Side-chain changes in a minibinder against a bacterial oxidoreductase domain

The target was a bacterial protein containing a pyruvate/ketoisovalerate oxidoreductase catalytic domain, and the sequence used may represent just one domain of it. Its binding site consisted mostly of loops and helices, with hydrophobic patches lying among charged residues.

Target sequence: MAKVTEITVWTRGVVMDKEARDIANAFGQAAKMEGRFVQAFDNYEDLPDRVLVTTRKYVRISDEEIEMKYLYVNERPDVVVVVEPTIIKGINVLRGMPDGGLLLINTNRPIDYMLQFIPNVDQLGAVATVDADGISGIRTVDFSGSEGGVDAAGIGAGIASPILGAMAKVTGMAKKENLAKIISDVAAMERGYQEVKIQKFRKARSVYFWGG

Starting binder, a helical protein of 94 residues: MSREEKEIRNIKIFMEKVKKNKELRKLFKEFKEEDVLKVFVELLVRWLEDKDEELEDLEEEEFEKYADEFVEILVKIKNSKKFNNFLKKYVKKN

Predicted structure:
Amino acid sequence: MAKVTEITVWTRGVVMDKEARDIANAFGQAAKMEGRFVQAFDNYEDLPDRVLVTTRKYVRISDEEIEMKYLYVNERPDVVVVVEPTIIKGINVLRGMPDGGLLLINTNRPIDYMLQFIPNVDQLGAVATVDADGISGIRTVDFSGSEGGVDAAGIGAGIASPILGAMAKVTGMAKKENLAKIISDVAAMERGYQEVKIQKFRKARSVYFWGG
Amino acid sequence: MSREEKEIRNIKIFMEKVKKNKELRKLFKEFKEEDVLKVFVELLVRWLEDKDEELEDLEEEEFEKYADEFVEILVKIKNSKKFNNFLKKYVKKN
Repeated sequence: MAKVTEITVWTRGVVMDKEARDIANAFGQAAKMEGRFVQAFDNYEDLPDRVLVTTRKYVRISDEEIEMKYLYVNERPDVVVVVEPTIIKGINVLRGMPDGGLLLINTNRPIDYMLQFIPNVDQLGAVATVDADGISGIRTVDFSGSEGGVDAAGIGAGIASPILGAMAKVTGMAKKENLAKIISDVAAMERGYQEVKIQKFRKARSVYFWGG
Repeated sequence: MSREEKEIRNIKIFMEKVKKNKELRKLFKEFKEEDVLKVFVELLVRWLEDKDEELEDLEEEEFEKYADEFVEILVKIKNSKKFNNFLKKYVKKN
């Protein structure tokens, strides 16, 4: 049976839906460049044209050919990425996660602060944070005088690039060098790679090696 | 009132304040109104999160104060080159 790693990217709103799609597609493409088999797709029930509607993107990665092509969701996400952190208070994004999985959150908040909102902390092998909004300069204060980093075109021109860098660092499932060939804001990706914070939990039987 | 109902109400209040603002309405000449409003709501959510607030939790009177404040912030940044480049990325021109 093929071992498939399931990555689910959660967000809300039409702007961040595009960023989440860029994340899923670019991460999958980098893994494919490295010789792995990949599926990347949107949740078919999500309607991202609505204001602040919660949406999900899926990436499935394996060292072997993926034969289960009729699945429409990730039922057991090994990795959960949260682009819009306000989701966490209202939705159990860890549902179905195998013991020892990874949660990566786009936030400038300390990990200890975010842990208080996570109902199934005992399942986590690690939790990570990256402040992609800050890196990509999309906070409101950043618009008034900054000539910062966001390109109007290309994959990862927004917050996708620092999140992709963080994902490369903490999952080890795609190399930042291959991501750099795909995305438009390599500098932001590199900052995400360098600046991501991770807290690991000791798991006696975990098969995961997050953070490195 | 449910959290979902509060969110919908607060979004409607904010969108009406944007549509009634003479300076922000100028953006609708260049960009599609619906798209501008959606982007502004998403920016509002991120700004409120920095203040430890959520659309779903704010009562109407408190939210209106935040909405007025954020509308004024948007007016200040609307002509910024960086902000306009950001809008062009996500919002279709008329």

Every structure and outcome here was predicted, and nothing rests on a binding measurement. Each variant made one change to the running best, initially the starting binder, and was compared with it.

1. Ser80Arg replaced a binder loop serine that hydrogen-bonded to the backbone of target Phe143. The modelled interface was about as good as before, and serine stayed. Arginine found no lasting partner, which suggested that the hydrogen bond was dispensable.

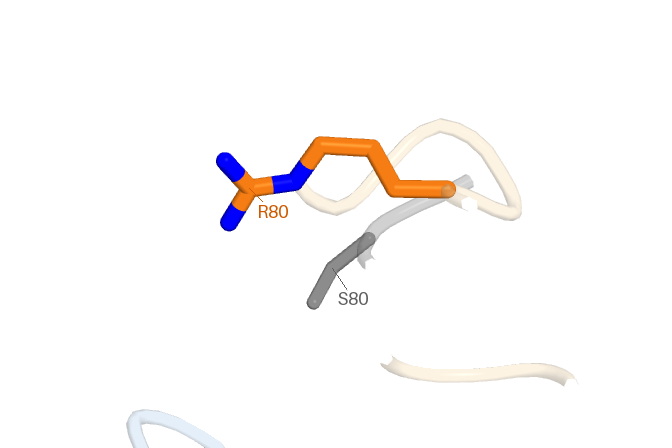
Ser80Arg with the old binder laid onto the new pose, the old side chain gray and the new orange; target residues, blue in close-ups, are too distant to appear here. Only one of the repeated predictions is pictured each time, with dashes for its possible hydrogen bonds; the text follows the consensus of the predictions, so the two can differ.

2. Lys89Tyr altered binder helix 5, where the lysine lay against target Ala152 and Ala157 and hydrogen-bonded to the Ala157 backbone. The change was expected neither to help nor to hurt, and was not kept. Tyrosine met target Lys18 and Gly154 and bonded to the Gly154 backbone, apparently an even trade.

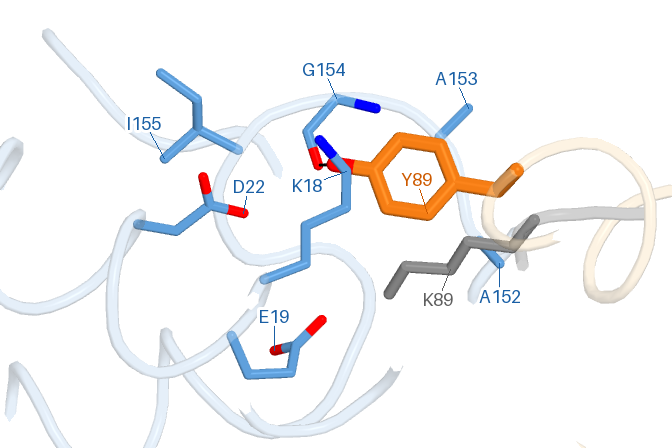
Lys89Tyr with target Lys18, Ala152 and Gly154.

3. Lys89Phe put a purely hydrophobic ring at the same binder position, beside target Ala152 and Ala157. Again the prediction hardly moved, and lysine remained. The ring touched both alanines as well as target Lys18 and Asp151, perhaps compensating for the lost hydrogen bond.

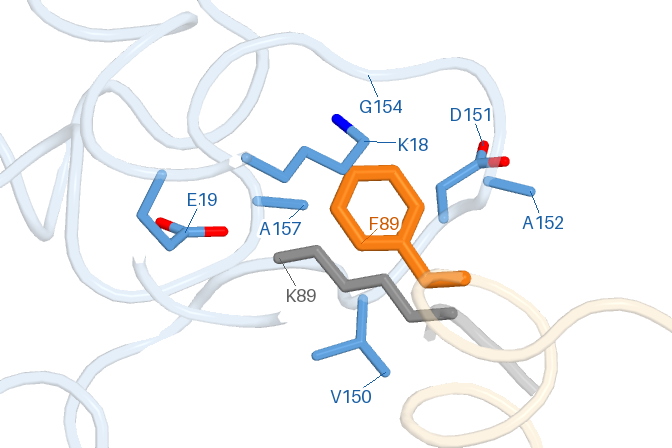
Lys89Phe with target Lys18, Asp151, Ala152 and Ala157.

4. Lys89Val exchanged that binder lysine, next to the same target alanines, for a short branched residue. This variant ranked level with the running best and was set aside. Valine reached target Lys18 and Ala152. With such different side chains faring alike, the position probably contributed little.

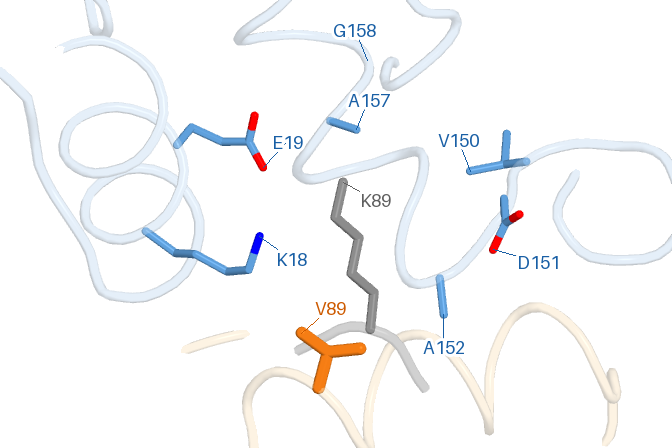
Lys89Val with target Lys18, Ala152 and Ala157.

5. Glu42Asp shortened an acid in binder helix 3 that rested against target Gly13 and Val15 and hydrogen-bonded to the backbone of Val14, Val15 and Met16. The modelled interface improved, and this variant became the running best. Aspartate retained those contacts except the bond to Met16. Nearby, binder Arg46 and Trp47 gained contact with target Ile138 and Val141, respectively, while binder Glu49 lost its links to target Arg109. Backbone amides are good partners for a carboxylate, and reaching them with a shorter, less flexible side chain may have let the helix settle more favorably.

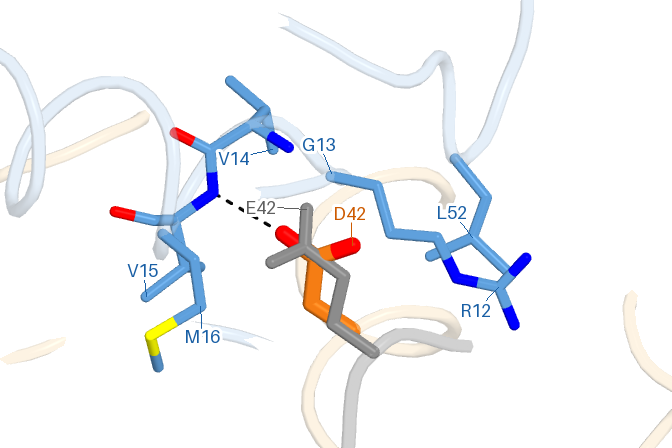
Glu42Asp with target Gly13, Val14, Val15 and Met16.

6. Arg3Gln removed a positive charge from binder helix 1, where the arginine leaned against target Lys89. The modelled interface deteriorated sharply, so arginine stayed. Glutamine made no consistent target contact, and salt bridges vanished between binder Glu56 and target Arg12 and between binder Lys82 and target Asp151. Losing a contact between like charges hardly explained so large an effect; the arginine may have helped position the binder as a whole.

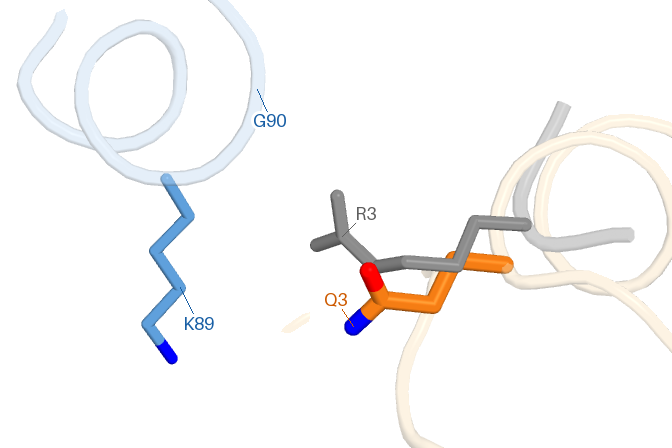
Arg3Gln with target Lys89 and Gly90.

7. Ile73Tyr enlarged a residue of binder helix 4 that only grazed target Val141. The change was expected to hurt and was dropped. Tyrosine did hydrogen-bond to the backbone of target Val141 and Phe143, but target Asp151 lost its contacts with binder Lys82 and Phe86. Accommodating the ring possibly displaced helix 5, costing more than the new bonds supplied.

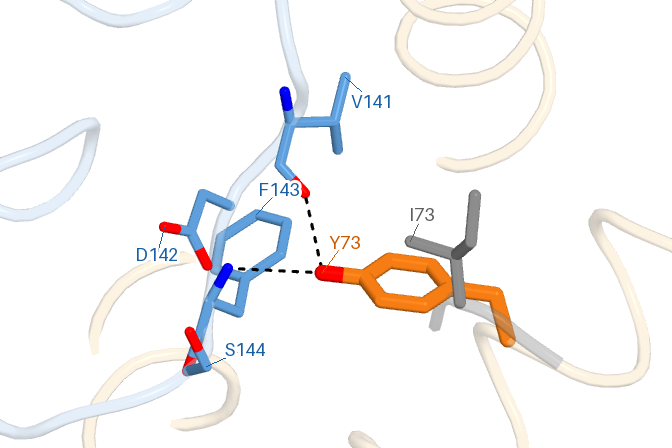
Ile73Tyr with target Val141, Asp142, Phe143 and Ser144.

8. Lys82His changed a lysine in binder helix 5 that lay against target Phe143, hydrogen-bonded to the Ser146 backbone and formed a salt bridge with Asp151. In the model the interface deteriorated, and lysine was retained. Histidine merely brushed target Val150, Asp151, Ala153 and Gly154, while binder Ser80 and Phe83 lost hold of target Phe143. Being shorter and mostly uncharged, histidine probably could not support the same arrangement of this target loop.

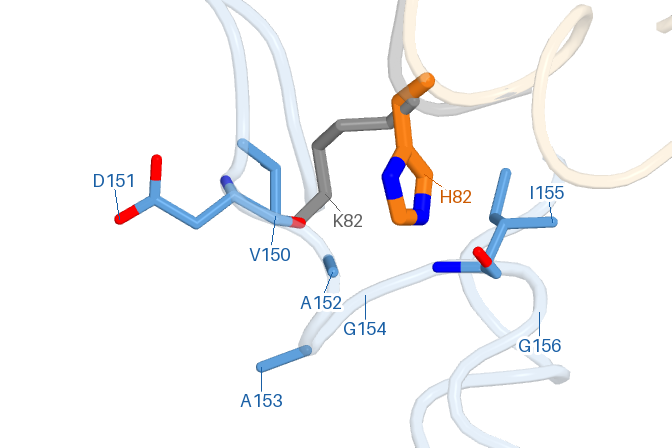
Lys82His with target Val150, Asp151, Ala153 and Gly154.

9. Phe70Gln put a polar amide in binder helix 4, in place of a ring that contacted target Val141. A large deterioration of the modelled interface followed, and the running best stood. Glutamine had no stable target partner, and contacts shifted around binder Arg46 and Trp47. A plausible cause was the loss of hydrophobic support between the binder's own helices.

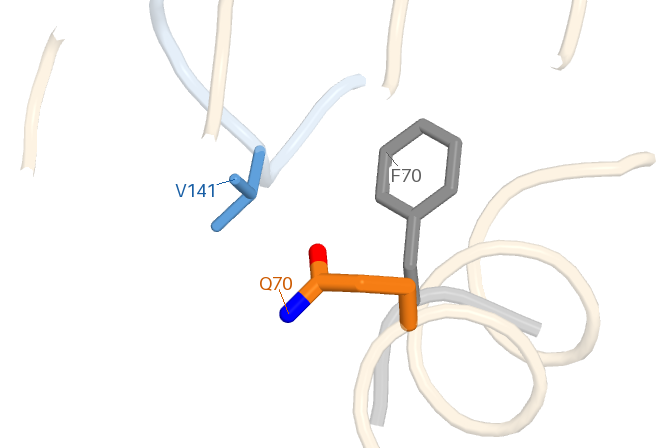
Phe70Gln with target Val141.

10. Glu49Tyr replaced an acid in binder helix 3 that touched target Thr86 and sat near the negative charges of target Glu84 and Asp133. This change was expected to help, and it joined Asp42 in the running best. Tyrosine nestled against target Pro85, Thr86, Thr107 and Arg109 and hydrogen-bonded to Thr107, while its backbone bonded to Arg109. Relief of charge repulsion and a fuller fit probably both contributed, although this variant could not separate them.

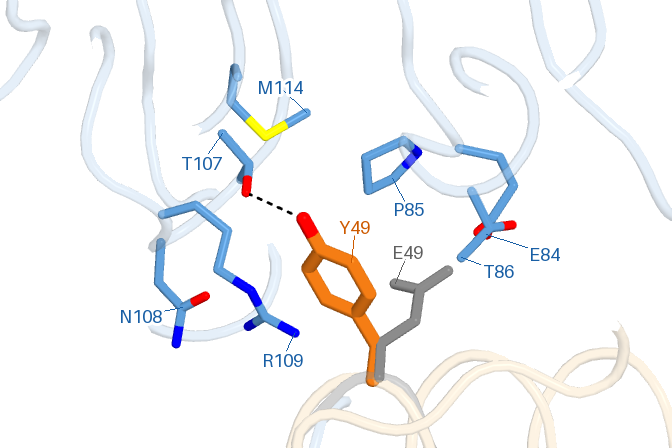
Glu49Tyr with target Glu84, Pro85, Thr86, Thr107 and Arg109.

11. Lys81His altered a residue of binder helix 5 that had only glancing contact with target Glu147. The modelled interface held steady, and the change was not adopted. Histidine did not engage the target, suggesting that the original contact had mattered little.

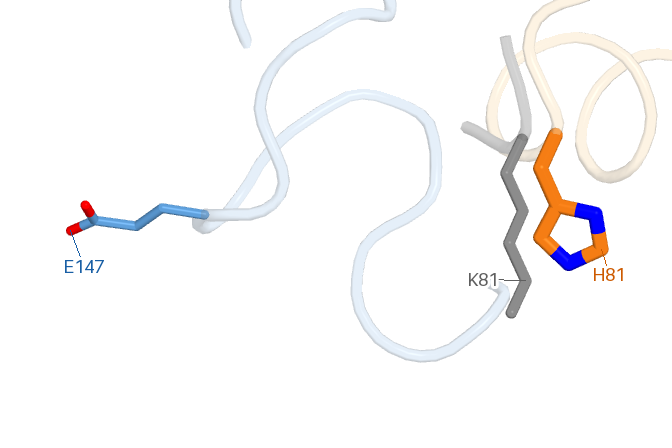
Lys81His with target Glu147.

12. Lys81Arg preserved the positive charge at that binder position, just within reach of target Glu147. No real difference was predicted, so lysine stayed. Arginine also formed no persistent contact, and the position seemed too peripheral to exploit the opposite charge.

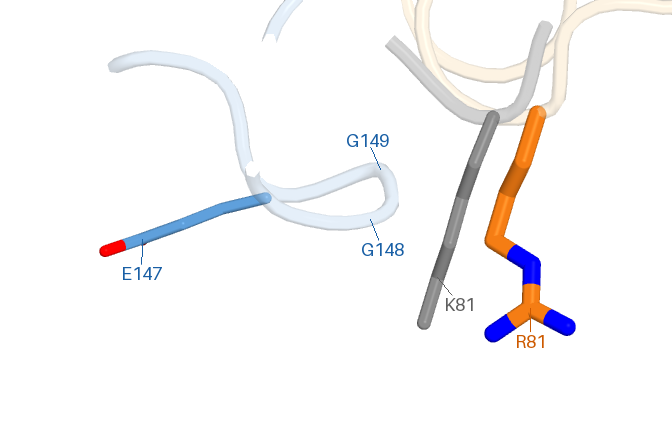
Lys81Arg with target Glu147, Gly148 and Gly149.

13. Lys82Arg changed the binder lysine that, in the running best, now touched target Phe143 and Val150 and hydrogen-bonded to the backbone of Ser146 and Gly148. The predicted result was about even, and lysine was kept. Arginine preserved the Phe143 contact and the Gly148 bond, and also met target Gly145 and Glu147. Taken with the histidine variant, this suggested that the loop suited a long, positive hydrogen-bond donor.

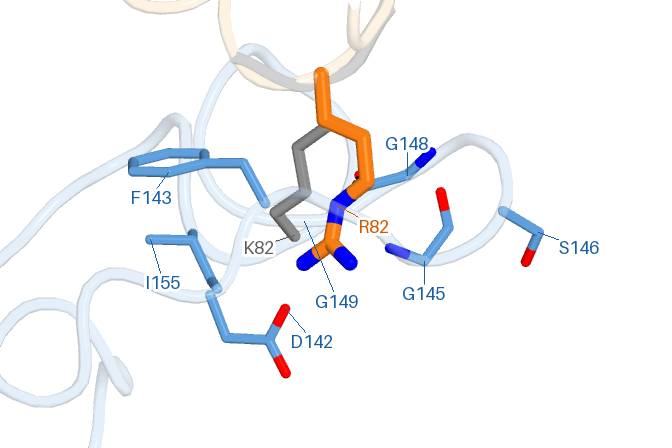
Lys82Arg with target Phe143, Gly145, Ser146 and Gly148.

14. Asp50Trp placed a large ring in binder helix 3, where aspartate had rested against target Arg139. The modelled interface neither improved nor deteriorated appreciably, and aspartate remained. Tryptophan kept that contact and hydrogen-bonded to target Asp133. However, binder Arg46 lost its salt bridge to target Glu84 and binder Trp47 left target Val141, so gains and losses may have cancelled.

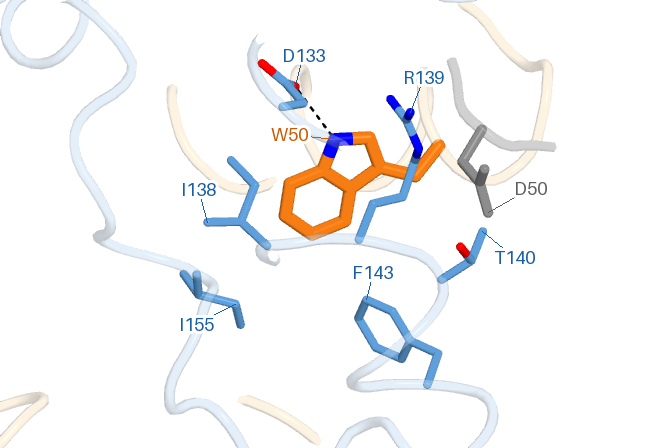
Asp50Trp with target Asp133, Ile138 and Arg139.

15. Phe70Ile swapped the binder ring beside target Val141 for a smaller hydrophobic side chain. Its expected effect was negligible, and phenylalanine stayed. Like glutamine earlier, isoleucine lacked a regular target contact, yet it escaped the penalty. Hydrophobic character, perhaps serving the binder's own core, therefore seemed more important here than touching Val141.

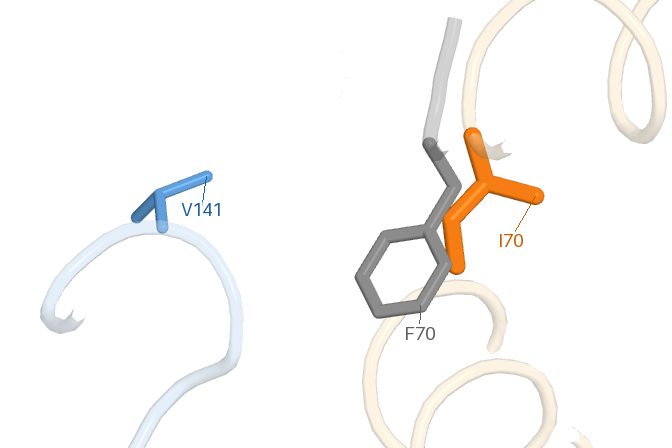
Phe70Ile with target Val141.

16. Leu43Phe added bulk to binder helix 3 at a leucine that sat against target Ile138. The modelled interface deteriorated, and the change was discarded. Phenylalanine contacted target Phe143 instead, and binder Trp47 parted from target Val141. The ring was probably too large or too rigid for the space that leucine had filled.

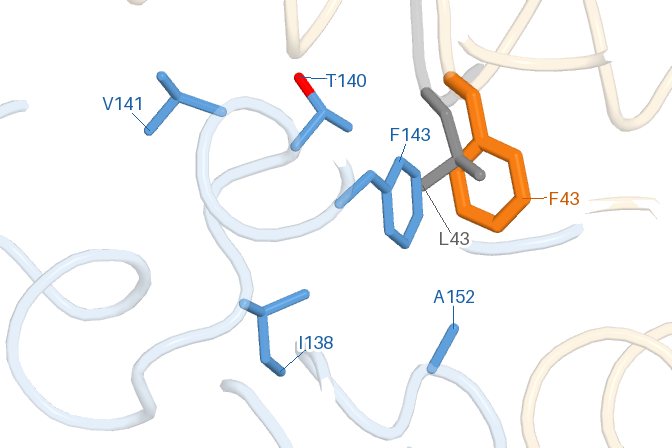
Leu43Phe with target Ile138, Val141 and Phe143.

17. Lys38His replaced a lysine in binder helix 3 that touched target Val14 and Val51 and hydrogen-bonded to the Pro48 backbone. The prediction was essentially unchanged, leaving the running best in place. Histidine gave up the bond but stayed against both valines and reached target Arg50. Covering this surface apparently did not require lysine's hydrogen bond.

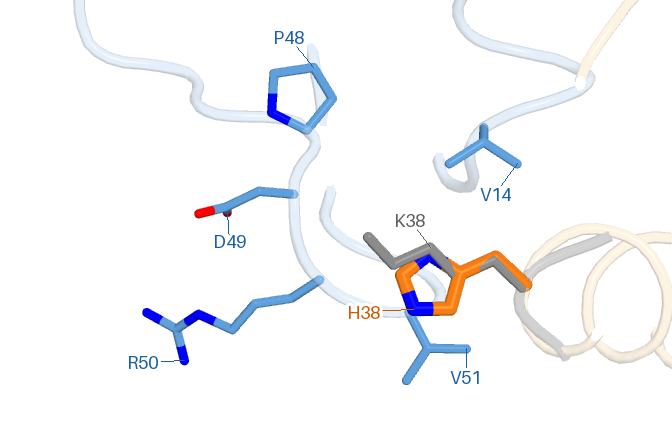
Lys38His with target Val14, Pro48, Arg50 and Val51.

18. Ser80Val made the binder loop residue bonded to the backbone of target Phe143 nonpolar. The change was expected to be neutral and was not carried forward. Valine lost the bond and only skimmed target Val150, agreeing with the arginine variant that this bond was probably optional.

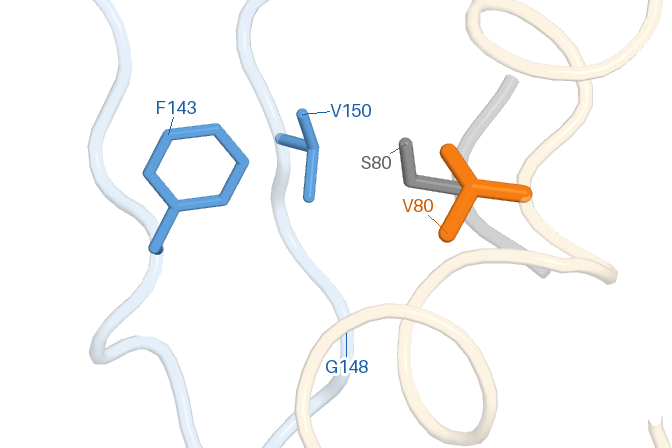
Ser80Val with target Phe143, Gly148 and Val150.

The best design overall was variant 10, which carried Glu42Asp and Glu49Tyr. It ranked far above the starting binder, and its interface was predicted with confidence.

Final binder sequence: MSREEKEIRNIKIFMEKVKKNKELRKLFKEFKEEDVLKVFVDLLVRWLYDKDEELEDLEEEEFEKYADEFVEILVKIKNSKKFNNFLKKYVKKN

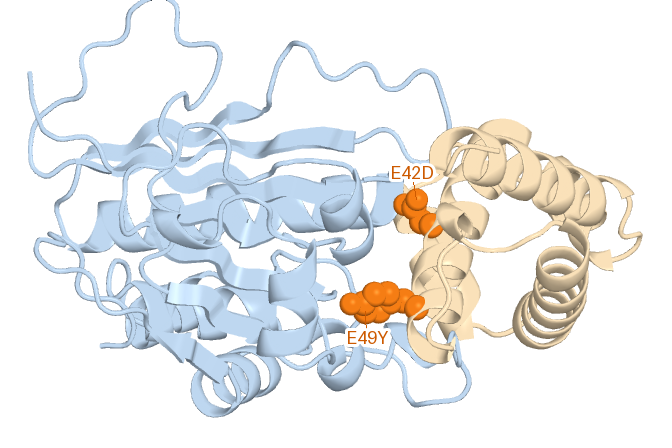
The whole final complex, with the target pale blue, the binder pale orange and the changed side chains, Asp42 and Tyr49, as orange spheres.

Against this target, the predictions favored a binder anchored through helix 3. At binder position 42 they preferred a short acid facing the backbone of target Val14 and Val15. At position 49 they preferred tyrosine, lying against target Pro85, Thr86, Thr107 and Arg109, over an acid close to target Glu84 and Asp133. Those target acids paired with binder Arg46 in the final model, while binder Leu43 covered target Ile138.

Beyond that helix, the predictions favored arginine at binder position 3, a hydrophobic residue at 70, and lysine or arginine at 82, beside target Phe143. They argued against glutamine at binder position 3 or 70, histidine at 82, and aromatic replacements for Leu43 or Ile73, even where these made new contacts. Binder positions 38, 50, 80, 81 and 89 tolerated the changes tried, with no predicted gain.